User: The target is a GNAT family acetyltransferase from Georgenia.

Target sequence: MTPAGADVGEGRGTLTGVEHTGDADVEVRDATPGDVPLLERVLPGNHAQQLANAAAGRRTFLVARCGEEPVGTAVVRWTGLPVDGHGAVAEIGSLEVVPARRGEGIGRLLVVAAEQRVRRRGGTAAAIVVAEDNGDARRLYERLGYRETGARRAVAGGAGLLLVRALAGD

Starting minibinder: MTLEQLKRLAKRLKDNGIRNISNLSIFRMPGSYLHVEFDYKHSKTGEWDIKPVTINYGDKTEDEIFEAIMLEVEEAQQ

Backbone model:
Amino acid sequence: MTPAGADVGEGRGTLTGVEHTGDADVEVRDATPGDVPLLERVLPGNHAQQLANAAAGRRTFLVARCGEEPVGTAVVRWTGLPVDGHGAVAEIGSLEVVPARRGEGIGRLLVVAAEQRVRRRGGTAAAIVVAEDNGDARRLYERLGYRETGARRAVAGGAGLLLVRALAGD
Amino acid sequence: MTLEQLKRLAKRLKDNGIRNISNLSIFRMPGSYLHVEFDYKHSKTGEWDIKPVTINYGDKTEDEIFEAIMLEVEEAQQ
């Protein structure tokens, strides 16, 4: 699993913001069984397993859609990940955006939606893992308020940095 | 524990061919411990669950750490 910060391009090098409000046709919601065949055609991952994990309560599985077309996914893993100053936090991961739609702010929409799910369950912080060499994704998450914890996970190409964001005050 | 040791441990666990677990995650935490999490399937019921494990690695070899994690995986599946 090497999400290269699937939607690091809040602009494709030429866009500066998350002006995805101009793309108001993208909506994020919990995945349904009907989403799985569509996702299998456009994104990597074991989407049926993620849906099953969500039904079991271990995950929340989110789909970003443009009309009926899925354009991205994210997963919230309801874990016991201990983060100093925050207690146990959920991890946002498996973040993917279809290549043709990268740079349009969809990844940010997925992260924001995932954070809302964490808040709904009473969580006061969320965590994300980002590859150390993915500078664009790191800058995006830092702008969203994520900070390094010091924890590391092995990923392709080096270290995955565990970042955390306090969700209070949103 | 170095990043290279962590990578070797993660690869070794993945290569072990452990059935009925998924989403194995190993974090080197600040201090001398690992946080290990995985989804596992109960061998008798088929139901999935999550098990977090803390391993203090400061006094253990790579082999001892690997075996401790494997034991936790095996226990979780019962």

Advisor: Every structure and outcome here comes from a computed prediction, not from an assay.

User: The first step is p.Phe27Ile. The binder's Phe27, on its first strand, rests against target Leu81, Val129, Arg153 and Leu162. How's predicted binding affected?

Advisor: It isn't, really, so the starting design remains the baseline. Ile27 keeps target Leu81 and Arg153 but loses the other two. The binder's first helix also sheds contacts, while its Ile26 gains a backbone hydrogen bond to target Ala154 and its Glu37 a salt bridge to target Arg59. Gains and losses may cancel.

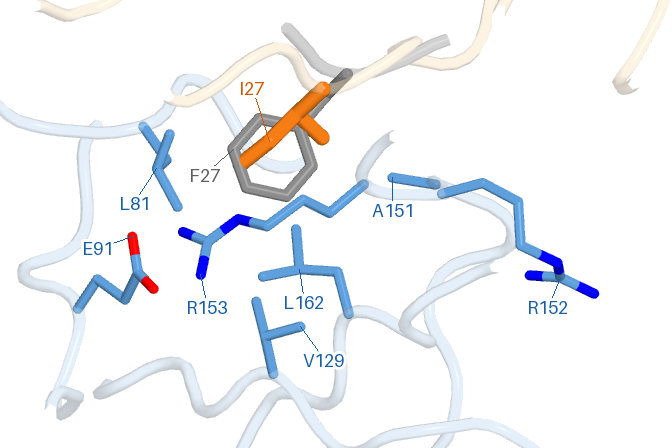
The p.Phe27Ile substitution, with the old side chain gray, the new one orange, and target residues including Leu81, Val129 and Arg153 blue. Here and below, any dashes link polar atoms that lie close in one sampled model; the text goes by what most predictions agree on, which may be fewer bonds.

User: Binder Arg28 pairs backbones with target Arg152, while binder Phe38, on the second strand, only grazes target Arg77. If we make p.Arg28Gly + p.Phe38Asn, do we lose affinity?

Advisor: Yes, predicted affinity falls sharply, and no reliable binding arrangement emerges. Glycine may loosen the pairing strand, or losing phenylalanine may destabilize the fold; their effects can't be separated.

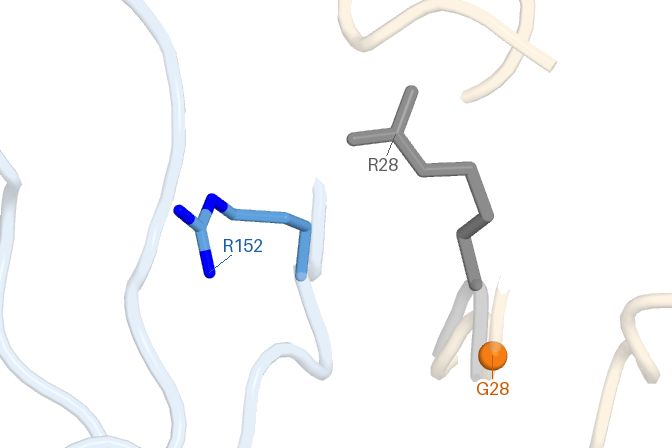
The p.Arg28Gly substitution beside target Arg152, with the variant laid onto the baseline's pose.

User: On the binder's second strand, Asp39 forms salt bridges with target Arg59 and Arg77. In which direction does p.Asp39Glu push binding?

Advisor: Steeply downward in the prediction, which leaves the binder's placement uncertain. The charge is unchanged, so the extra methylene probably puts the carboxylate where it fits poorly.

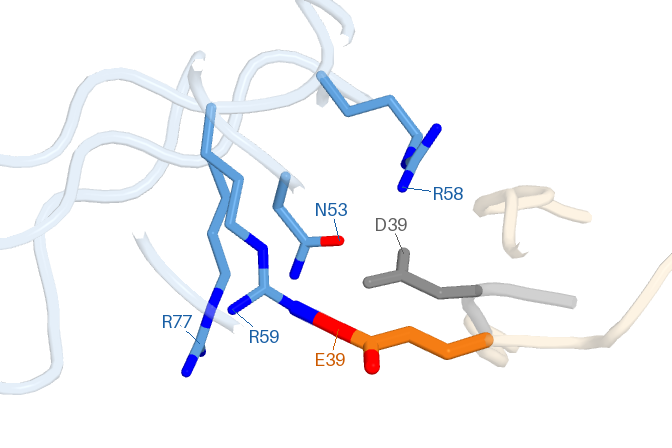
The p.Asp39Glu substitution with target Asn53, Arg58, Arg59 and Arg77.

User: Binder Phe27 lies on the target's Leu81 patch, loop residue Pro30 on target Gly150 and Ala151, and third-strand Ile50 on target Arg58. How's binding affected by p.Phe27Val + p.Pro30Ser + p.Ile50Trp?

Advisor: Very negatively, as modelled, with no trustworthy complex to inspect. Valine may cover too little surface, serine may relax the loop, or tryptophan may be too bulky, but none can be singled out.

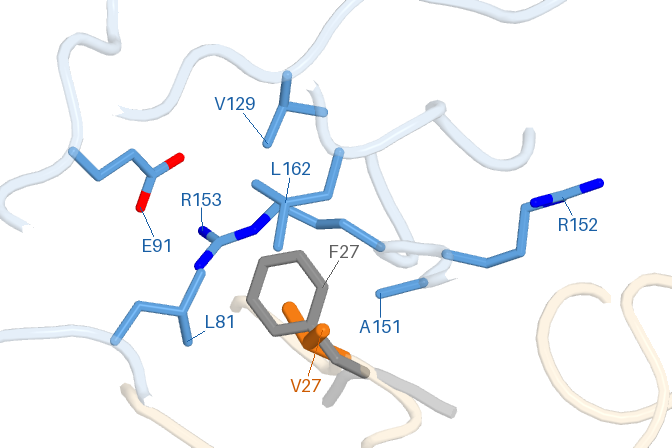
The p.Phe27Val substitution with target residues including Leu81, Val129 and Leu162.

User: The binder's second-strand Glu37 makes a salt bridge with target Arg77 and touches target Thr79. If we make p.Glu37Leu, do we lose affinity?

Advisor: Yes, computed affinity falls. Leu37 gives up both partners for target Leu81, and binder Met29, Pro30 and His35 lose some packing. A hydrocarbon side chain seems poorly suited to this polar spot.

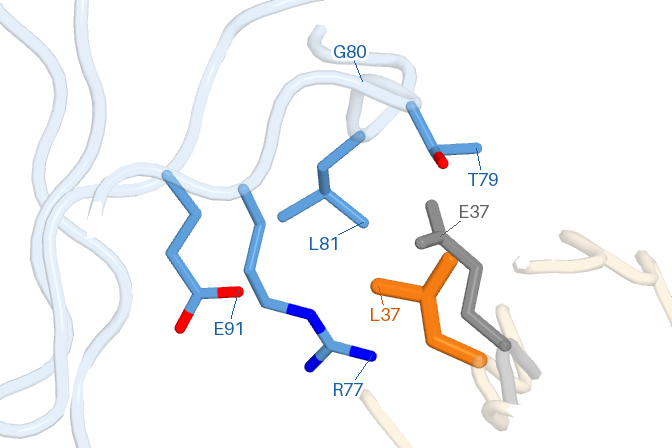
The p.Glu37Leu substitution near target Arg77, Thr79 and Leu81.

User: Take that same Glu37 together with binder Asp49, which just brushes target Arg58 from the third strand. In which direction does p.Glu37Gln + p.Asp49Glu push binding?

Advisor: Nowhere; predicted binding stays about level, and the baseline is still the starting design. Gln37 keeps target Thr79 without the salt bridge, Glu49 stays peripheral, and binder Ser25 loses its hydrogen bond to target Arg153. Polarity may matter more than charge at position 37, though the second substitution clouds that comparison.

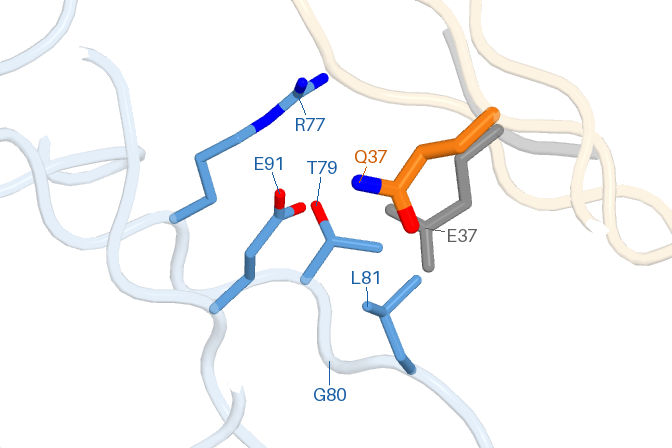
The p.Glu37Gln substitution near target Arg77, Thr79 and Leu81.

User: Binder loop residue Asn23 has a backbone hydrogen bond to target Arg77, Phe27 covers the target's Leu81 patch, and Asp39 pairs with target Arg59 and Arg77. How's binding affected by p.Asn23Pro + p.Phe27Glu + p.Asp39Glu?

Advisor: Very negatively in the prediction, which can't place the binder reliably. Since p.Asp39Glu is damaging alone, it may be enough. Proline's backbone constraints and a charge on the hydrophobic patch could add to the cost.

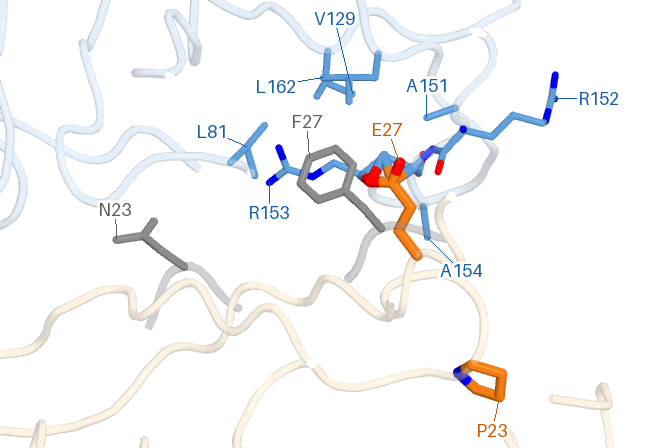
The p.Phe27Glu and p.Asn23Pro substitutions with target residues including Leu81, Arg153 and Ala154.

User: Binder Phe27 still contacts target Leu81, Val129, Arg153 and Leu162. If we make p.Phe27Tyr, do we lose affinity?

Advisor: No, we gain predicted affinity, and this becomes the baseline. Tyr27 keeps target Leu81 and Arg153, releases the other two, and hydrogen-bonds to target Glu91. Binder Ser25 adds a hydrogen bond to target Arg77, and the first helix shifts its contacts toward target Arg152. The likely advantage is a ring that still packs while its hydroxyl reaches a polar partner.

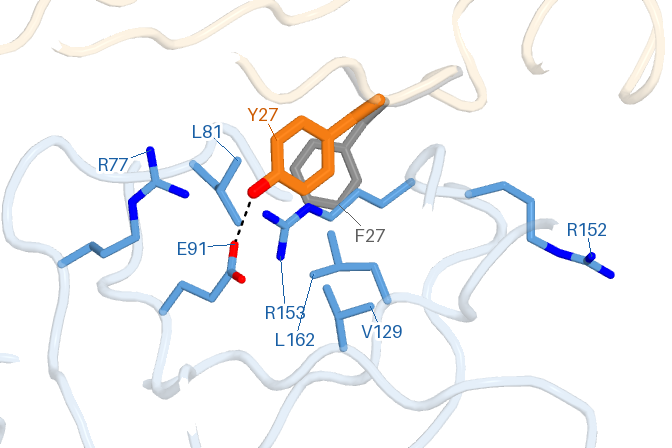
The p.Phe27Tyr substitution with target residues including Leu81, Glu91 and Arg153.

User: Next door, binder Ile26 pairs its backbone with that of target Ala154. In which direction does p.Ile26Gln push binding?

Advisor: Far downward, as computed, with no dependable pose. Glutamine has the same backbone groups, so that contact alone doesn't explain it. Isoleucine's branched, hydrophobic side chain may hold the strand in shape.

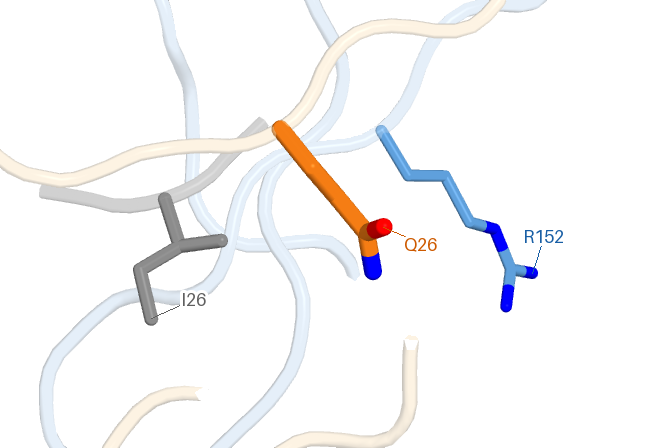
The p.Ile26Gln substitution beside target Arg152.

User: Binder Ile26 and Arg28 make backbone hydrogen bonds with target Ala154 and Arg152 respectively, leaving the two arginines' positive charges close together. How's binding affected by p.Ile26Lys + p.Arg28Ile?

Advisor: Very negatively, according to the prediction, and the complex becomes uncertain. Any relief of charge repulsion fails to rescue it. Losing Ile26 is a plausible cause given the previous step, but the Arg28 substitution may contribute.

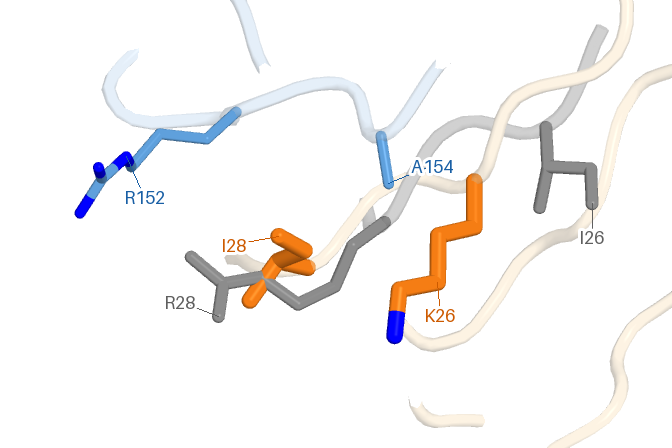
The p.Arg28Ile and p.Ile26Lys substitutions with target Arg152 and Ala154.

User: Leu6, in the binder's first helix, now leans on target Arg152 and Ala154. If we make p.Leu6Tyr, do we lose affinity?

Advisor: Yes, modelled affinity falls a long way. Tyr6 touches target Arg153 and Ala154 and even hydrogen-bonds to the latter's backbone, while binder Leu3 loses target Arg152. These contacts don't explain so large a drop; perhaps the ring disturbs how the helix sits.

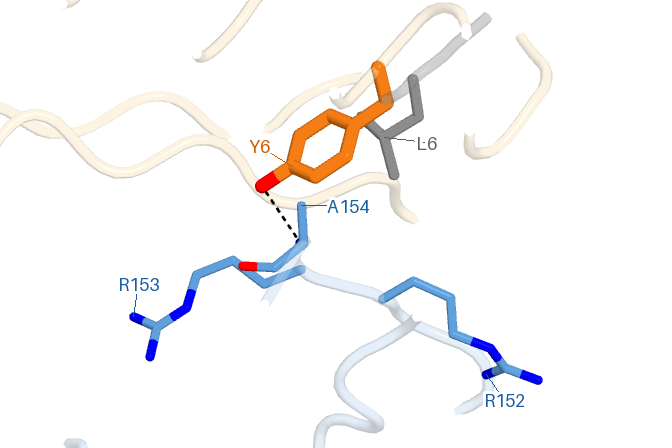
The p.Leu6Tyr substitution with target Arg152, Arg153 and Ala154.

User: Binder Leu6 keeps its baseline contacts, and Glu37 has a salt bridge to target Arg77 and a hydrogen bond to target Thr79. In which direction does p.Leu6Gln + p.Glu37Val push binding?

Advisor: Strongly downward in the prediction. Gln6 hardly reaches the target, and Val37 touches target Arg77 and Thr79 without polar bonds. Other contacts rearrange, and binder Ile26 loses its backbone bond to target Ala154. Weaker helix packing and lost polarity could both contribute.

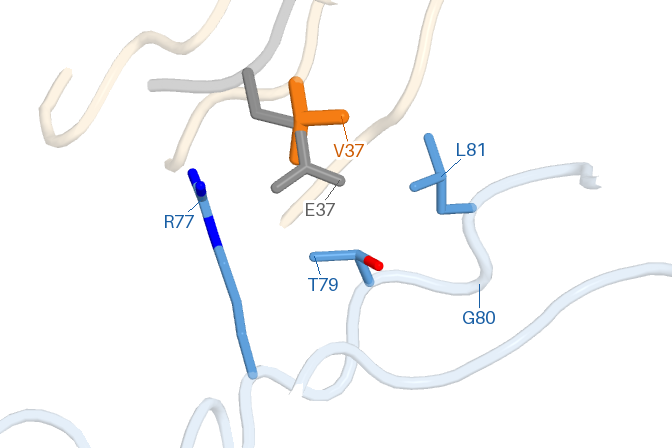
The p.Glu37Val substitution with target Arg77, Thr79, Gly80 and Leu81.

User: His35, on the binder's second strand, sits against target Leu81 and Pro82. How's binding affected by p.His35Met?

Advisor: Positively, as predicted, so Met35 joins Tyr27 in the baseline. Met35 keeps only target Pro82, but binder Ser22 gains a hydrogen bond to target Gln49, Tyr27 packs against target Glu91, and Glu37 adds a salt bridge to target Arg59. A flexible, nonpolar side chain may suit the proline surface and let its neighbours settle.

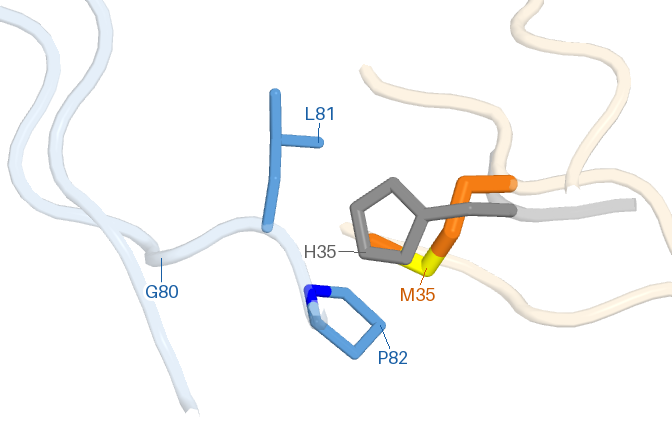
The p.His35Met substitution with target Gly80, Leu81 and Pro82.

User: The binder's first-strand Met29 touches target Pro82 and Ala151. If we make p.Met29Phe, do we lose affinity?

Advisor: Yes, expected affinity falls. Phe29 keeps both partners and adds target Leu81, but binder Met35 loses target Pro82 and Glu37 loses its bridge to target Arg59. The rigid ring may crowd Met35 aside.

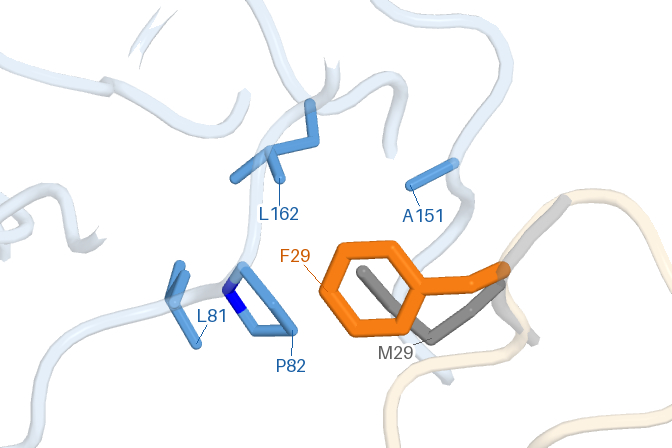
The p.Met29Phe substitution with target Leu81, Pro82, Ala151 and Leu162.

User: Binder Tyr27 rests against target Leu81, Glu91 and Arg153, hydrogen-bonding to the glutamate. In which direction does p.Tyr27Leu push binding?

Advisor: Sharply downward, as modelled, with no convincing placement. Leucine lacks both ring and hydroxyl, which probably matters. Yet isoleucine roughly matches phenylalanine in the starting design, so side-chain shape or the changed surroundings may count too.

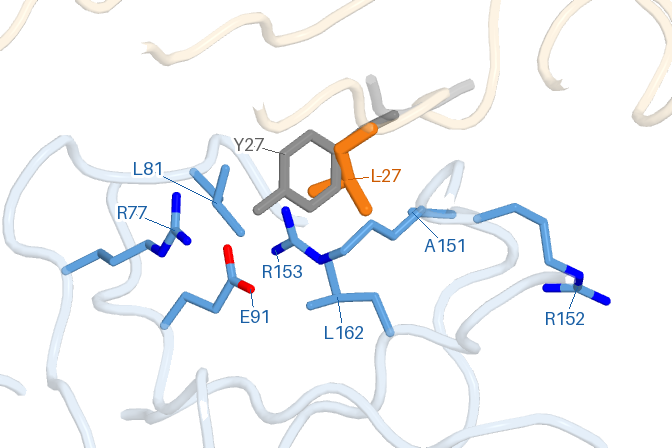
The p.Tyr27Leu substitution with target residues including Leu81, Glu91 and Arg153.

User: Binder Asn23 now only skims the target, including its Arg59 and Arg77, while first-strand Ser25 hydrogen-bonds to target Arg77 and Arg153. How's binding affected by p.Asn23Asp + p.Ser25Arg?

Advisor: Positively in the prediction, and both enter the baseline. Asp23 forms salt bridges with target Arg59 and Arg77 as binder Glu37 gives them up. Arg25 lies against target Arg77 and Arg153 despite their like charges. The new carboxylate may offset that repulsion, but neither substitution can be credited alone.

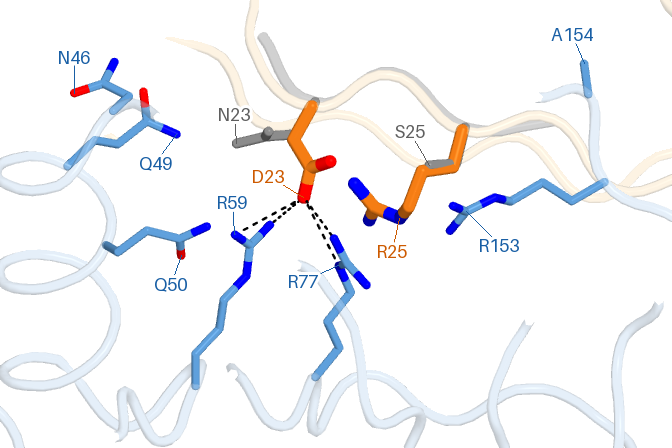
The p.Ser25Arg and p.Asn23Asp substitutions with target residues including Arg59, Arg77 and Arg153.

User: In the binder, helix residue Lys7 touches target Gly158, loop residue Ser22 now just grazes target Asn46 and Gln49, and Ile50 contacts target Arg58 and Arg59. If we make p.Lys7Val + p.Ser22Glu + p.Ile50Val, do we lose affinity?

Advisor: No, we gain computed affinity, and all three are kept. Val7 meets target Gly158 and Ala159, Val50 meets target Arg58 and Thr79, and Glu22 stays marginal. Binder Asp39 loses a hydrogen bond to target Gln49. Snugger packing or a more negative binder facing this arginine-rich surface could explain the gain; the contributions aren't separable.

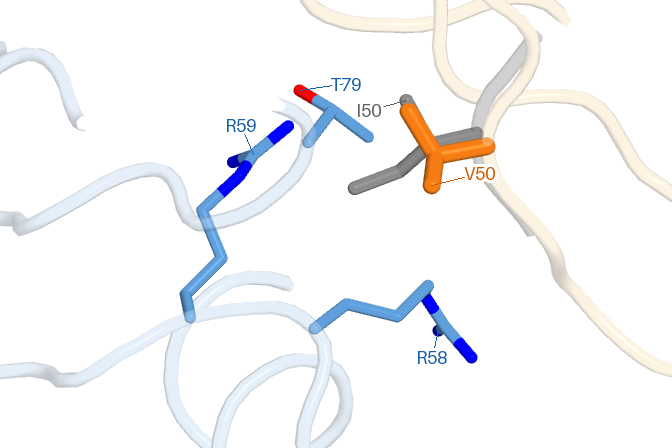
The p.Ile50Val substitution with target Arg58, Arg59 and Thr79.

User: Which design is best overall, and what does this target want from a binder?

Advisor: The best carries p.Lys7Val + p.Ser22Glu + p.Asn23Asp + p.Ser25Arg + p.Phe27Tyr + p.His35Met + p.Ile50Val. Its predicted binding is far better than the starting design's, and its interface is modelled with confidence.

Final sequence: MTLEQLVRLAKRLKDNGIRNIEDLRIYRMPGSYLMVEFDYKHSKTGEWDVKPVTINYGDKTEDEIFEAIMLEVEEAQQ

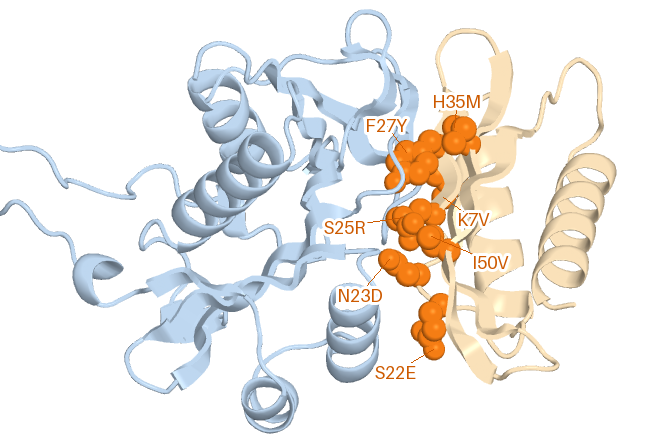
The whole final complex, with the target pale blue, the binder pale orange, and side chains that differ from the start as orange spheres.

The predictions favor a binder strand whose Ile26 and Arg28 pair backbones with target Ala154 and Arg152. Between them, tyrosine does best of the residues tried at position 27, covering target Leu81 and Arg153 while hydrogen-bonding to target Glu91. Flexible methionines at binder positions 29 and 35 suit target Pro82, and leucine suits helix position 6.

They also favor aspartates at binder positions 23 and 39, facing the target's Arg59 and Arg77 region, although Asp23 is only seen together with Arg25. Binder position 37 appears to want a polar side chain beside target Thr79, not necessarily a charged one.

In the binder, the predictions argue against lengthening Asp39, replacing Ile26 with a polar residue, putting leucine at 27, making 37 hydrophobic, or adding aromatic bulk at 6 or 29, even when that bulk brings new contacts.